The target was an integrase SAM-like N-terminal domain-containing protein from Gammaproteobacteria.

Target sequence: MRPANQYQAEKHMEHLLSRKLTGNRHTKVKEHTRRAKRIAAIIWTQFQVGPYQYQIKHLHWYLHSQTKHLKPATRYRYWLTIKNILKALNKEAGWIGQLQGTWIKPEGAKHHVTTKD

Starting binder sequence: QDLYYRFRIELEEAIEAIRQQGGLSEEEEDEAFMDIRTYFMIAFRNLLRRQIAAQGGNPDSEASQEQIRAELERFNSFLDEFFEEAQEAEEQA

Computed backbone of the complex, before any changes:
């Protein structure tokens, strides 16, 4: 069901990850869940979709526009959280290639990649 | 214009409160900035919906939702500039 507000979107994300992150360390599960709920809140605010309605464009929008002012190491941690969301949705293999950018390295874009920023 | 000025004041107060805490790691500061960004995105959308309703419009109509989305994109650019300026000021201090 499509969430009616940002709070419901966060709850849908929390439920999704609680079922799928069983192999991760407990501390990392909590951090990924916290970041994922923030991702869900902002994506809902902009697009009125929850995690089960995500398209590639929603996650790319988040990575590109919502994390650009974070330090590279923090931006990378949000990328790891996005990858866990993709795993939980069974979309990683199909979508990860279209979600490349400077966020995939913890040191950031120390040298320009001509077309993949 | 006056609306963005008022939000800038609130944003500056929020950033000052974070910096007054002291002892935050780079990650903790970034997470606090993300909390601030999330809060103001939500607050701005709610304000736009209230303004549409006060003018007799339907904030849930397709036209209103498209207008709100466009205004959120502009506000998002404002937030980008604000946080860029805030980081530059910190580096010079």
């Amino acid at each position: 069901m499509r969430p009616a507000n940002q709070y419901q979107a966060e709850k849908h994300m929390e439920h999704l990850l609680s079922r799928k992150l069983t192999g991760n360390r407990h501390t990392k599960v909590k951090e990924h869940t916290r970041r994922a709920k923030r991702i869900a809140a902002i994506i809902w605010t902009q697009f009125q979709v929850g995690p089960y309605q995500y398209q590639i464009k929603h996650l790319h929008w988040y990575l590109h526009s919502q994390t650009k002012h974070l330090k590279p190491a923090t931006r990378y941690r949000y990328w790891l959280t996005i990858k866990n969301i993709l795993k939980a949705l069974n979309k990683e293999a199909g979508w990860i290639g279209q979600l490349q950018g400077t966020w995939i390295k913890p040191e950031g874009a120390k040298h320009h990649v001509t077309t993949k920023d | 214009q006056d609306l963005y000025y008022r939000f800038r004041i609130e944003l500056e107060e929020a950033i000052e409160a974070i910096r007054q805490q002291g002892g935050l790691s780079e990650e903790e500061e970034d997470e606090a900035f993300m909390d601030i960004r999330t809060y103001f995105m939500i607050a701005f959308r709610n304000l736009l919906r209230r303004q549409i309703a006060a003018q007799g419009g339907n904030p849930d109509s397709e036209a209103s939702q498209e207008q709100i989305r466009a205004e959120l994109e502009r506000f998002n650019s404002f937030l980008d500039e604000f946080f860029e300026e805030a980081q530059e000021a910190e580096e010079q201090a």

All structures and effects described here were predicted, and none came from measurement.

Applied to the starting binder, E27Y+R37E was predicted to be highly detrimental to binding. In helix 2, binder E27 had rested against target R77, and binder R37 had hydrogen-bonded to target Q66. The design yielded no reliable pose, so neither substitution could be singled out, and the starting binder remained the incumbent.

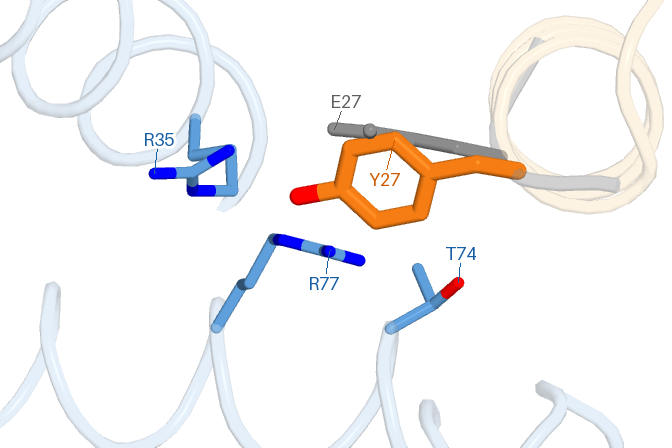
E27Y overlaid on the earlier pose near target R35, T74 and R77, with the old side chain gray, the new one orange and target residues blue. Each close-up shows one of several predicted models, with close polar atoms joined by dashes; the discussion ignores those that don't recur across predictions.

E27R+D30Y+D35W+R37T would, by prediction, make binding much weaker. Binder D30 had hydrogen-bonded to target T74 and the K71 backbone and paired with the K71 charge, while binder D35 had paired with target R38. Removing acids from opposite this basic surface was a plausible cause, but the design could not be placed with confidence.

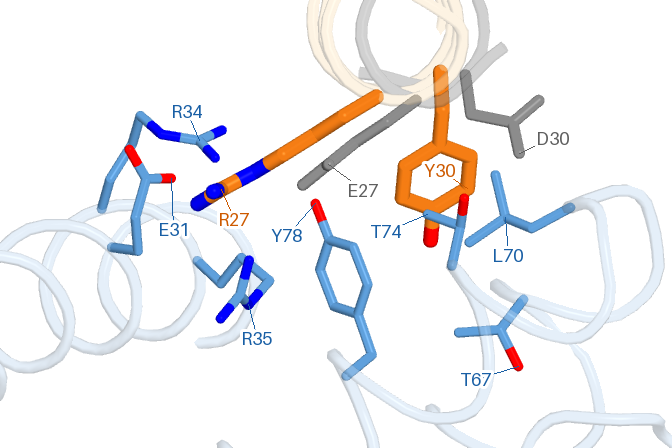
D30Y and E27R overlaid on the earlier pose near target R34, R35, L70, T74 and Y78.

The E27R variant roughly kept its predicted affinity and was not adopted. The arginine still lay against target R77, trading an unfavorable neighbor, target E31, for the like charges of target R35 and R77. This substitution alone was therefore unlikely to explain the preceding loss.

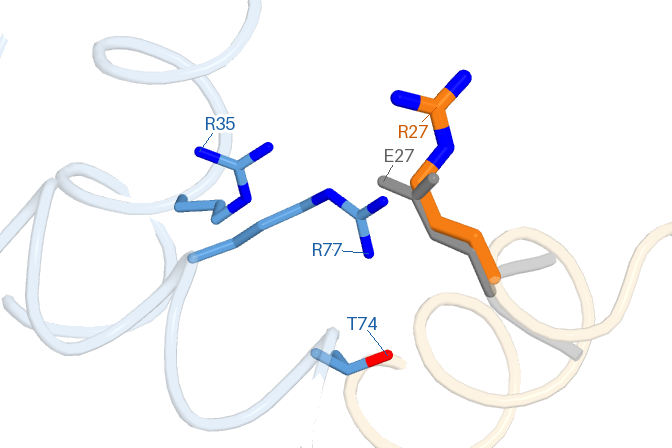
E27R with target R35, T74 and R77.

Q87R was predicted to be beneficial for binding, and this design became the incumbent. In helix 3, the glutamine had only grazed target H69 and K71, whereas the longer arginine packed against K71. The added packing may have outweighed both the like charges and the loss of the salt bridge from binder D30 to that lysine.

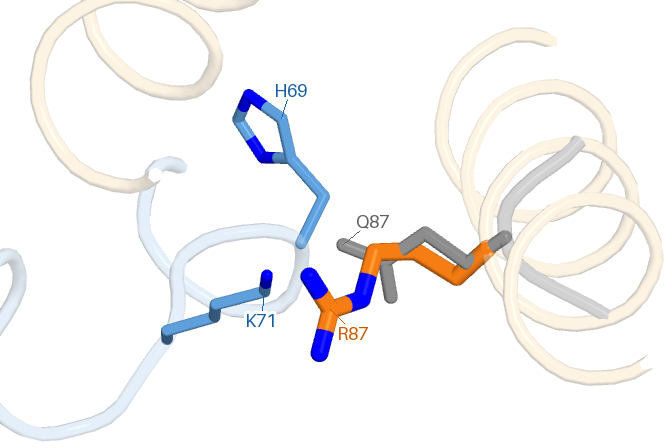
Q87R with target H69 and K71.

E26D+M41F+R45Y+N46R would make predicted binding stronger, and all were carried forward. Binder D26 added a salt bridge to target K71. Where the methionine had touched target I42, F41 also reached target T45 and W61. Y45 preserved packing on target W44 and T45, and the previously unengaged position 46 hydrogen-bonded to target Q6, although binder R37 lost hold of target Q66. Aromatic rings plausibly suited this less polar patch, but no substitution was isolated.

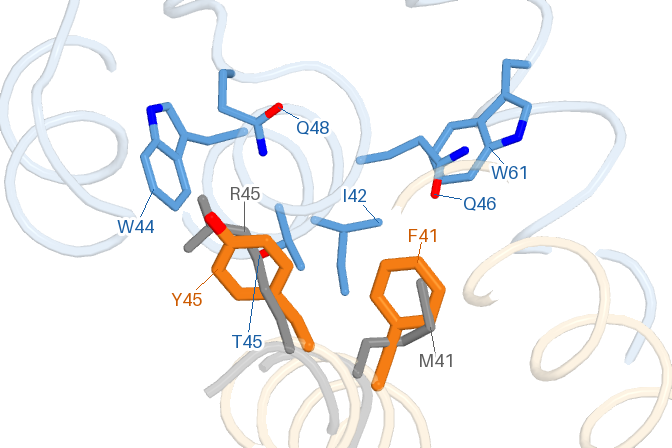
M41F and R45Y with target I42, W44, T45 and W61.

The D35A+T38G+Y45R+E73D variant lost much of its predicted affinity and was discarded. The pose shifted, and binder positions 35, 38 and 73 no longer engaged the target, giving up a salt bridge to target R38, packing on target R38 and I42, and hydrogen bonds to target Q46 and W61, respectively. Position 45 left target W44 and T45 and merely brushed target T114. Glycine, which offers no side chain and destabilizes helices, may have contributed.

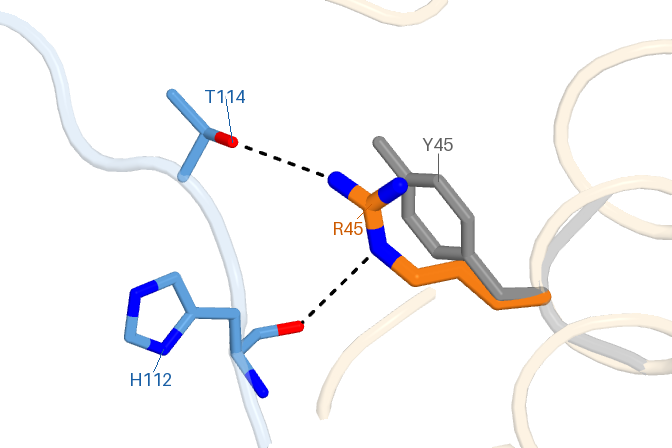
Y45R near target H112 and T114, with the earlier binder superimposed on the variant's pose.

Applied to the incumbent, F33Y+F83W was predicted to be about neutral and was not retained. Binder W83 packed on target H69 as the phenylalanine had, and position 33 lost only a marginal contact with that histidine. Binder R37 regained its hydrogen bond to target Q66, but binder F41 lost contact with target W61.

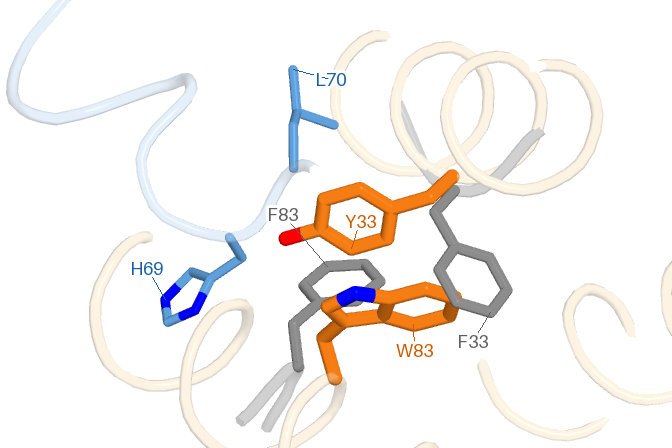
F83W and F33Y with target H69 and L70.

On prediction, D35A+L47V would strengthen binding, and this design replaced the incumbent. Binder A35 gave up the salt bridge to target R38 and scarcely reached it, while position 47 had no stable target contact in either form. The contacts did not explain the gain, although alanine's preference for helices might have helped.

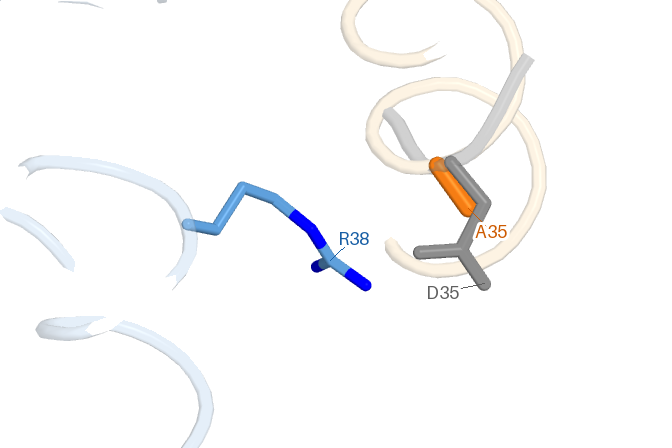
D35A with target R38.

The D26G+M34D+R37N+T38E variant suffered a large loss of predicted affinity, gave no dependable pose and was dropped. Binder D26 had paired with target K71, and binder R37 had contacted target H69 and the S65 backbone. Binder M34 had nestled among target R38, T67, H69, L70 and Y78, and binder T38 against target R38 and I42. Putting acids at these two packed positions probably carried a cost for shedding water.

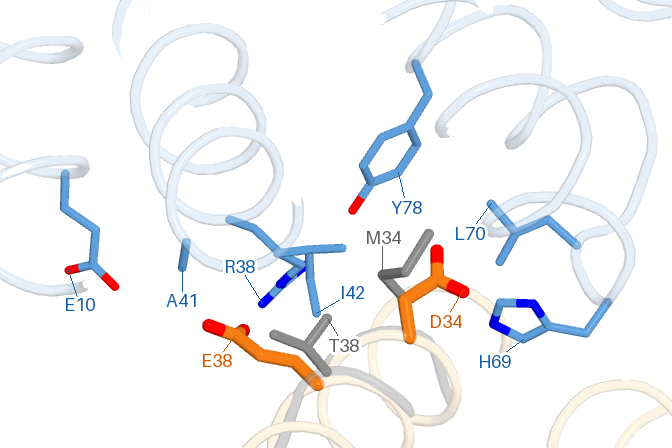
M34D and T38E overlaid on the earlier pose near target R38, I42, H69, L70 and Y78.

E27P+A35Y+F41W+R87Y was predicted to be strongly detrimental and was set aside. Binder P27 lost the salt bridge that E27 by then made with target R77, and Y87 lost the arginine's hydrogen bond to the target H69 backbone. W41 gained a hydrogen bond to target T45 but lost target Q46, while Y35 remained peripheral. These modest changes did not clearly account for so large a loss; proline may also have strained helix 2.

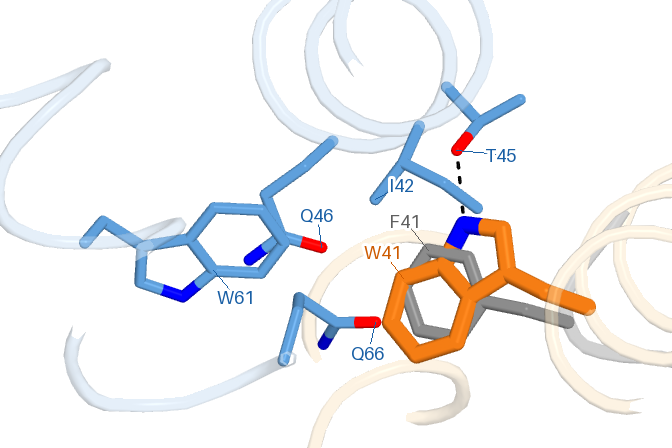
F41W with target I42, T45, Q46, W61 and Q66.

F33Y+T38S+E62P+E73D would make modelled binding stronger, and the set was carried forward. Binder S38 kept the packing on target R38 and I42, and D73 kept the hydrogen bond to target Q46 but not to W61. Y33 stayed marginal and P62 made no lasting contact. Binder I42 gained packing on target I42, perhaps because the smaller serine allowed a closer fit, though the source of the gain remained uncertain.

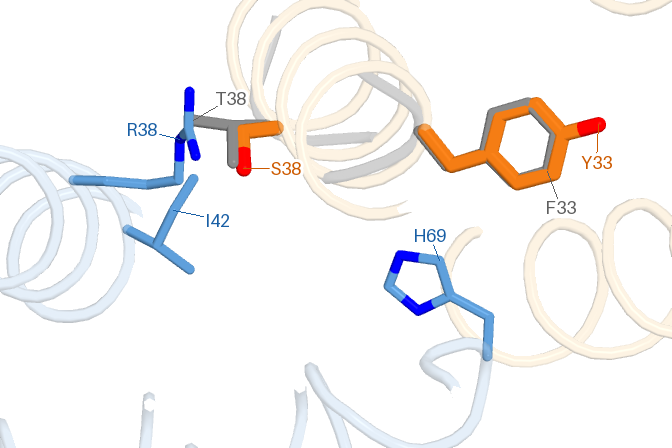
T38S and F33Y with target R38, I42 and H69.

The I18V+E27Y variant kept about the same predicted affinity, leaving the incumbent in place. Binder position 18, in helix 1, stayed clear of the target. Y27 exchanged the salt bridge with target R77 for hydrogen bonds to target E31, R34 and R35, and packed on target T74 and R77. This tolerance suggested that R37E had caused the first design's loss, although the backgrounds differed.

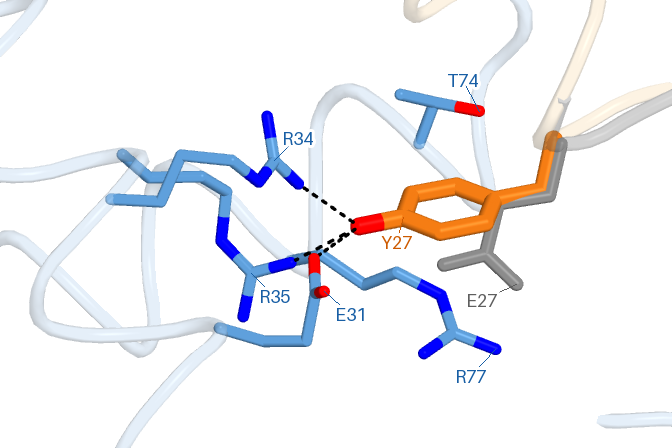
E27Y with target E31, R34, R35, T74 and R77.

Applied alone, R69K was predicted to be essentially neutral and was not kept. The binder arginine had hydrogen-bonded to target Q48 and the Q46 backbone, whereas lysine only skimmed target Q46 and F47. Those bonds apparently contributed little on their own.

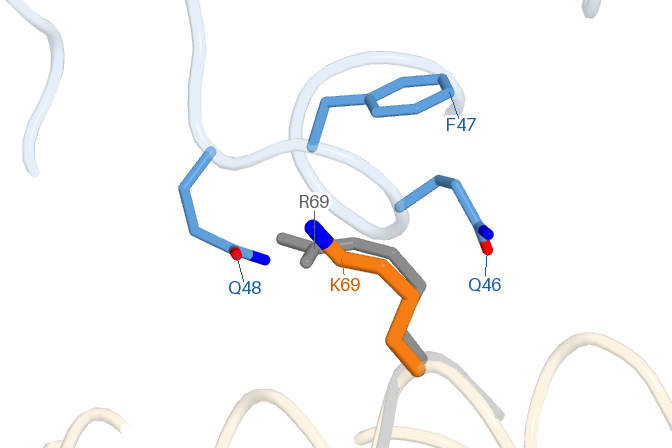
R69K with target Q46, F47 and Q48.

E29L+R37F+L72R+E90N would make predicted binding far weaker and was rejected. Binder L29 lost a salt bridge to target K71, and N90 lost a faint contact with it. F37 packed on target Q66 and H69 but could not reproduce the hydrogen bond to the S65 backbone. R72 hydrogen-bonded to target Q46 but gave up the leucine's packing on T45. The pose shifted and binder R69 and D73 lost their hydrogen bonds, possibly because arginine fitted poorly in the leucine's site.

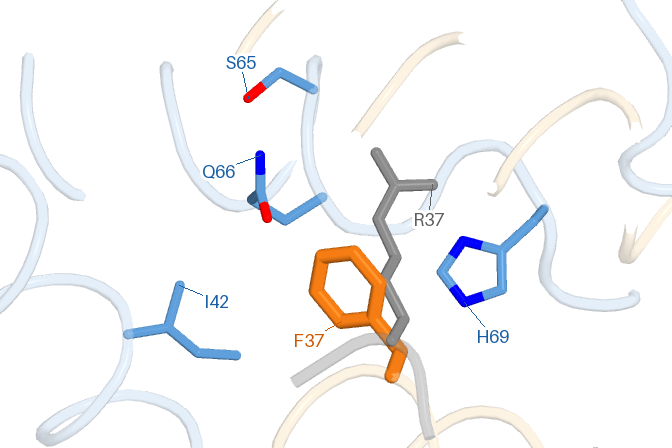
R37F with target I42, S65, Q66 and H69.

The M34K variant lost a great deal of predicted affinity, had no reliable pose and was discarded. The binder methionine had packed among target R38, H69, L70 and Y78. Lysine, though similar in length, would bury a positive charge beside target R38. Since the design containing M34D had also fared badly, the site appeared to need an uncharged, hydrophobic side chain.

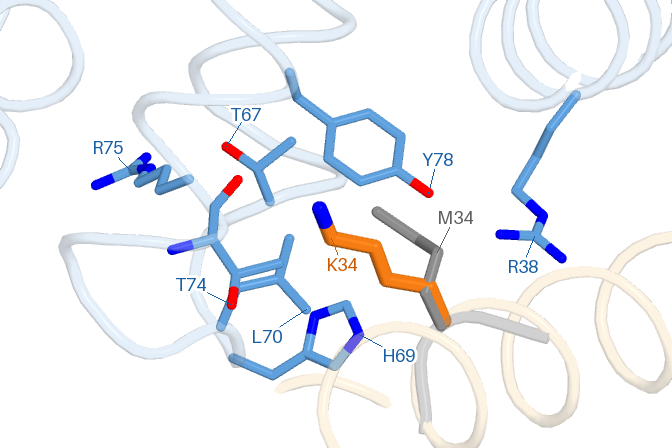
M34K overlaid on the earlier pose near target R38, H69, L70 and Y78.

I42L was predicted to be detrimental to binding and was not adopted. The binder leucine retained packing on target Q6 and I42 and added T45, while binder R69 lost its hydrogen bond to target Q48. Because R69K had shed that bond at little cost, a poorer fit than that of the β-branched isoleucine seemed the likelier cause.

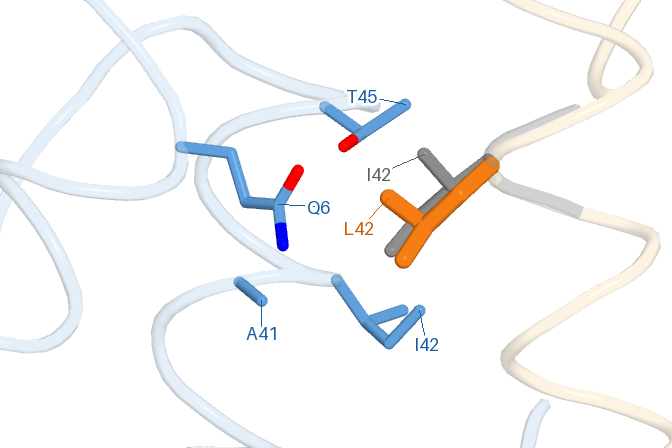
I42L with target Q6, A41, I42 and T45.

On prediction, A35D+I42N+R69W+D73Y would greatly weaken binding, so the incumbent stood. The binder adopted a different pose, in which D35 paired with target K105, N42 hydrogen-bonded to target H60 and the Q98 and Q100 backbone, and W69 and Y73 lay near target I56. Losing the hydrophobic residue at binder position 42 along with the hydrogen bonds to target Q46 may have undone the original arrangement.

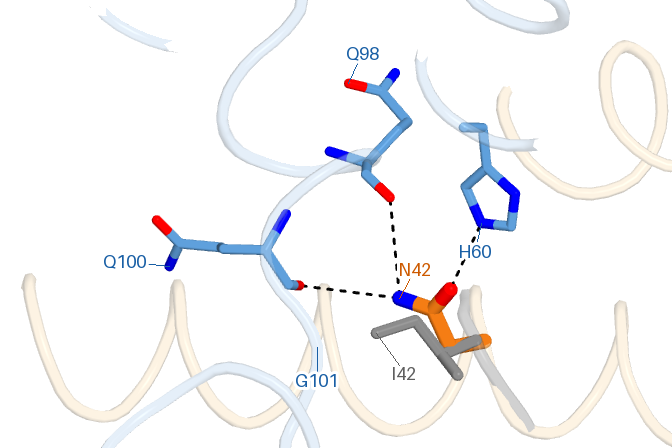
I42N near target H60, Q98 and Q100, with the earlier binder superimposed on the variant's pose.

The R37Q+I42L variant lost predicted affinity and was not retained. Binder Q37 still packed on target H69 but lost the hydrogen bond to the S65 backbone, and L42 contacted target Q6 and T45 but no longer I42. As I42L alone had produced a comparable loss, R37Q could not be assigned a separate cost.

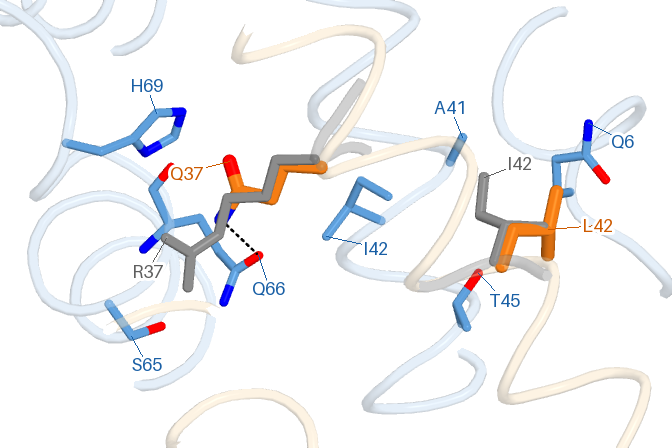
R37Q and I42L with target Q6, I42, T45, S65 and H69.

D26A+E31D+R69K+L72Y was predicted to be severely detrimental, gave no trustworthy pose and was dropped. Binder D26 had paired with target K71, and binder E31 had formed salt bridges with target R34 and R38 and a hydrogen bond with Y78. The shorter aspartate may have fallen short of these partners, and tyrosine may have crowded the site of binder L72 against target T45 and Q46. Only R69K had been tested alone, without apparent cost.

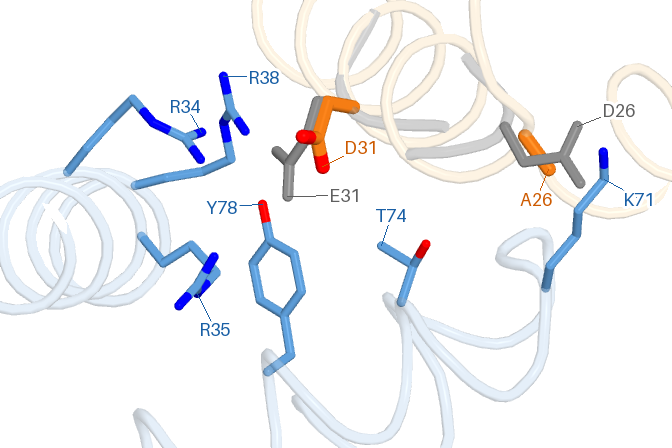
E31D and D26A overlaid on the earlier pose near target R34, R38, K71 and Y78.

The best design overall carried E26D+F33Y+D35A+T38S+M41F+R45Y+N46R+L47V+E62P+E73D+Q87R. It was predicted to bind far better than the starting binder, with a confidently modelled interface.

Final binder sequence: QDLYYRFRIELEEAIEAIRQQGGLSDEEEDEAYMAIRSYFFIAFYRVLRRQIAAQGGNPDSPASQEQIRAELDRFNSFLDEFFEEAREAEEQA

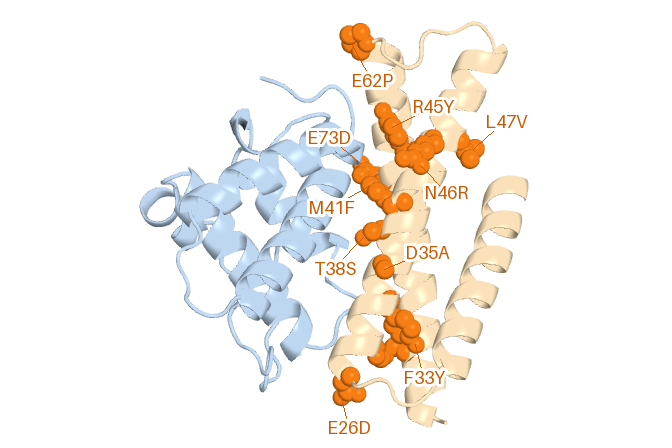
The final complex, with the target pale blue, the binder pale orange and side chains that differ from the start as orange spheres.

Overall, the predictions favored a helix 2 that began acidic and continued largely hydrophobic. Binder D26, E29 and D30 engaged target K71, and binder E31 reached target R34, R38 and Y78. Binder M34 supplied uncharged packing near target L70 and Y78, followed by a small serine at 38, isoleucine at 42, and aromatic F41 and Y45 across target I42, W44, T45 and W61. Binder R37 and R46 hydrogen-bonded to the target S65 backbone and Q6, respectively. In helix 3, binder L72 and D73 met target Q46, while an aromatic ring at 83 and arginine at 87 engaged target H69 and K71.

Binder position 27 tolerated arginine or tyrosine, 69 tolerated lysine, and 35 did not need its salt bridge. The predictions argued most directly against lysine at 34 and leucine at 42. Less certainly, since these occurred only in combinations, they disfavored acids at 34, 37 or 38, glycine or proline in the contact face of helix 2, loss or shortening of the acids at 26 and 29 to 31, and larger residues at 72.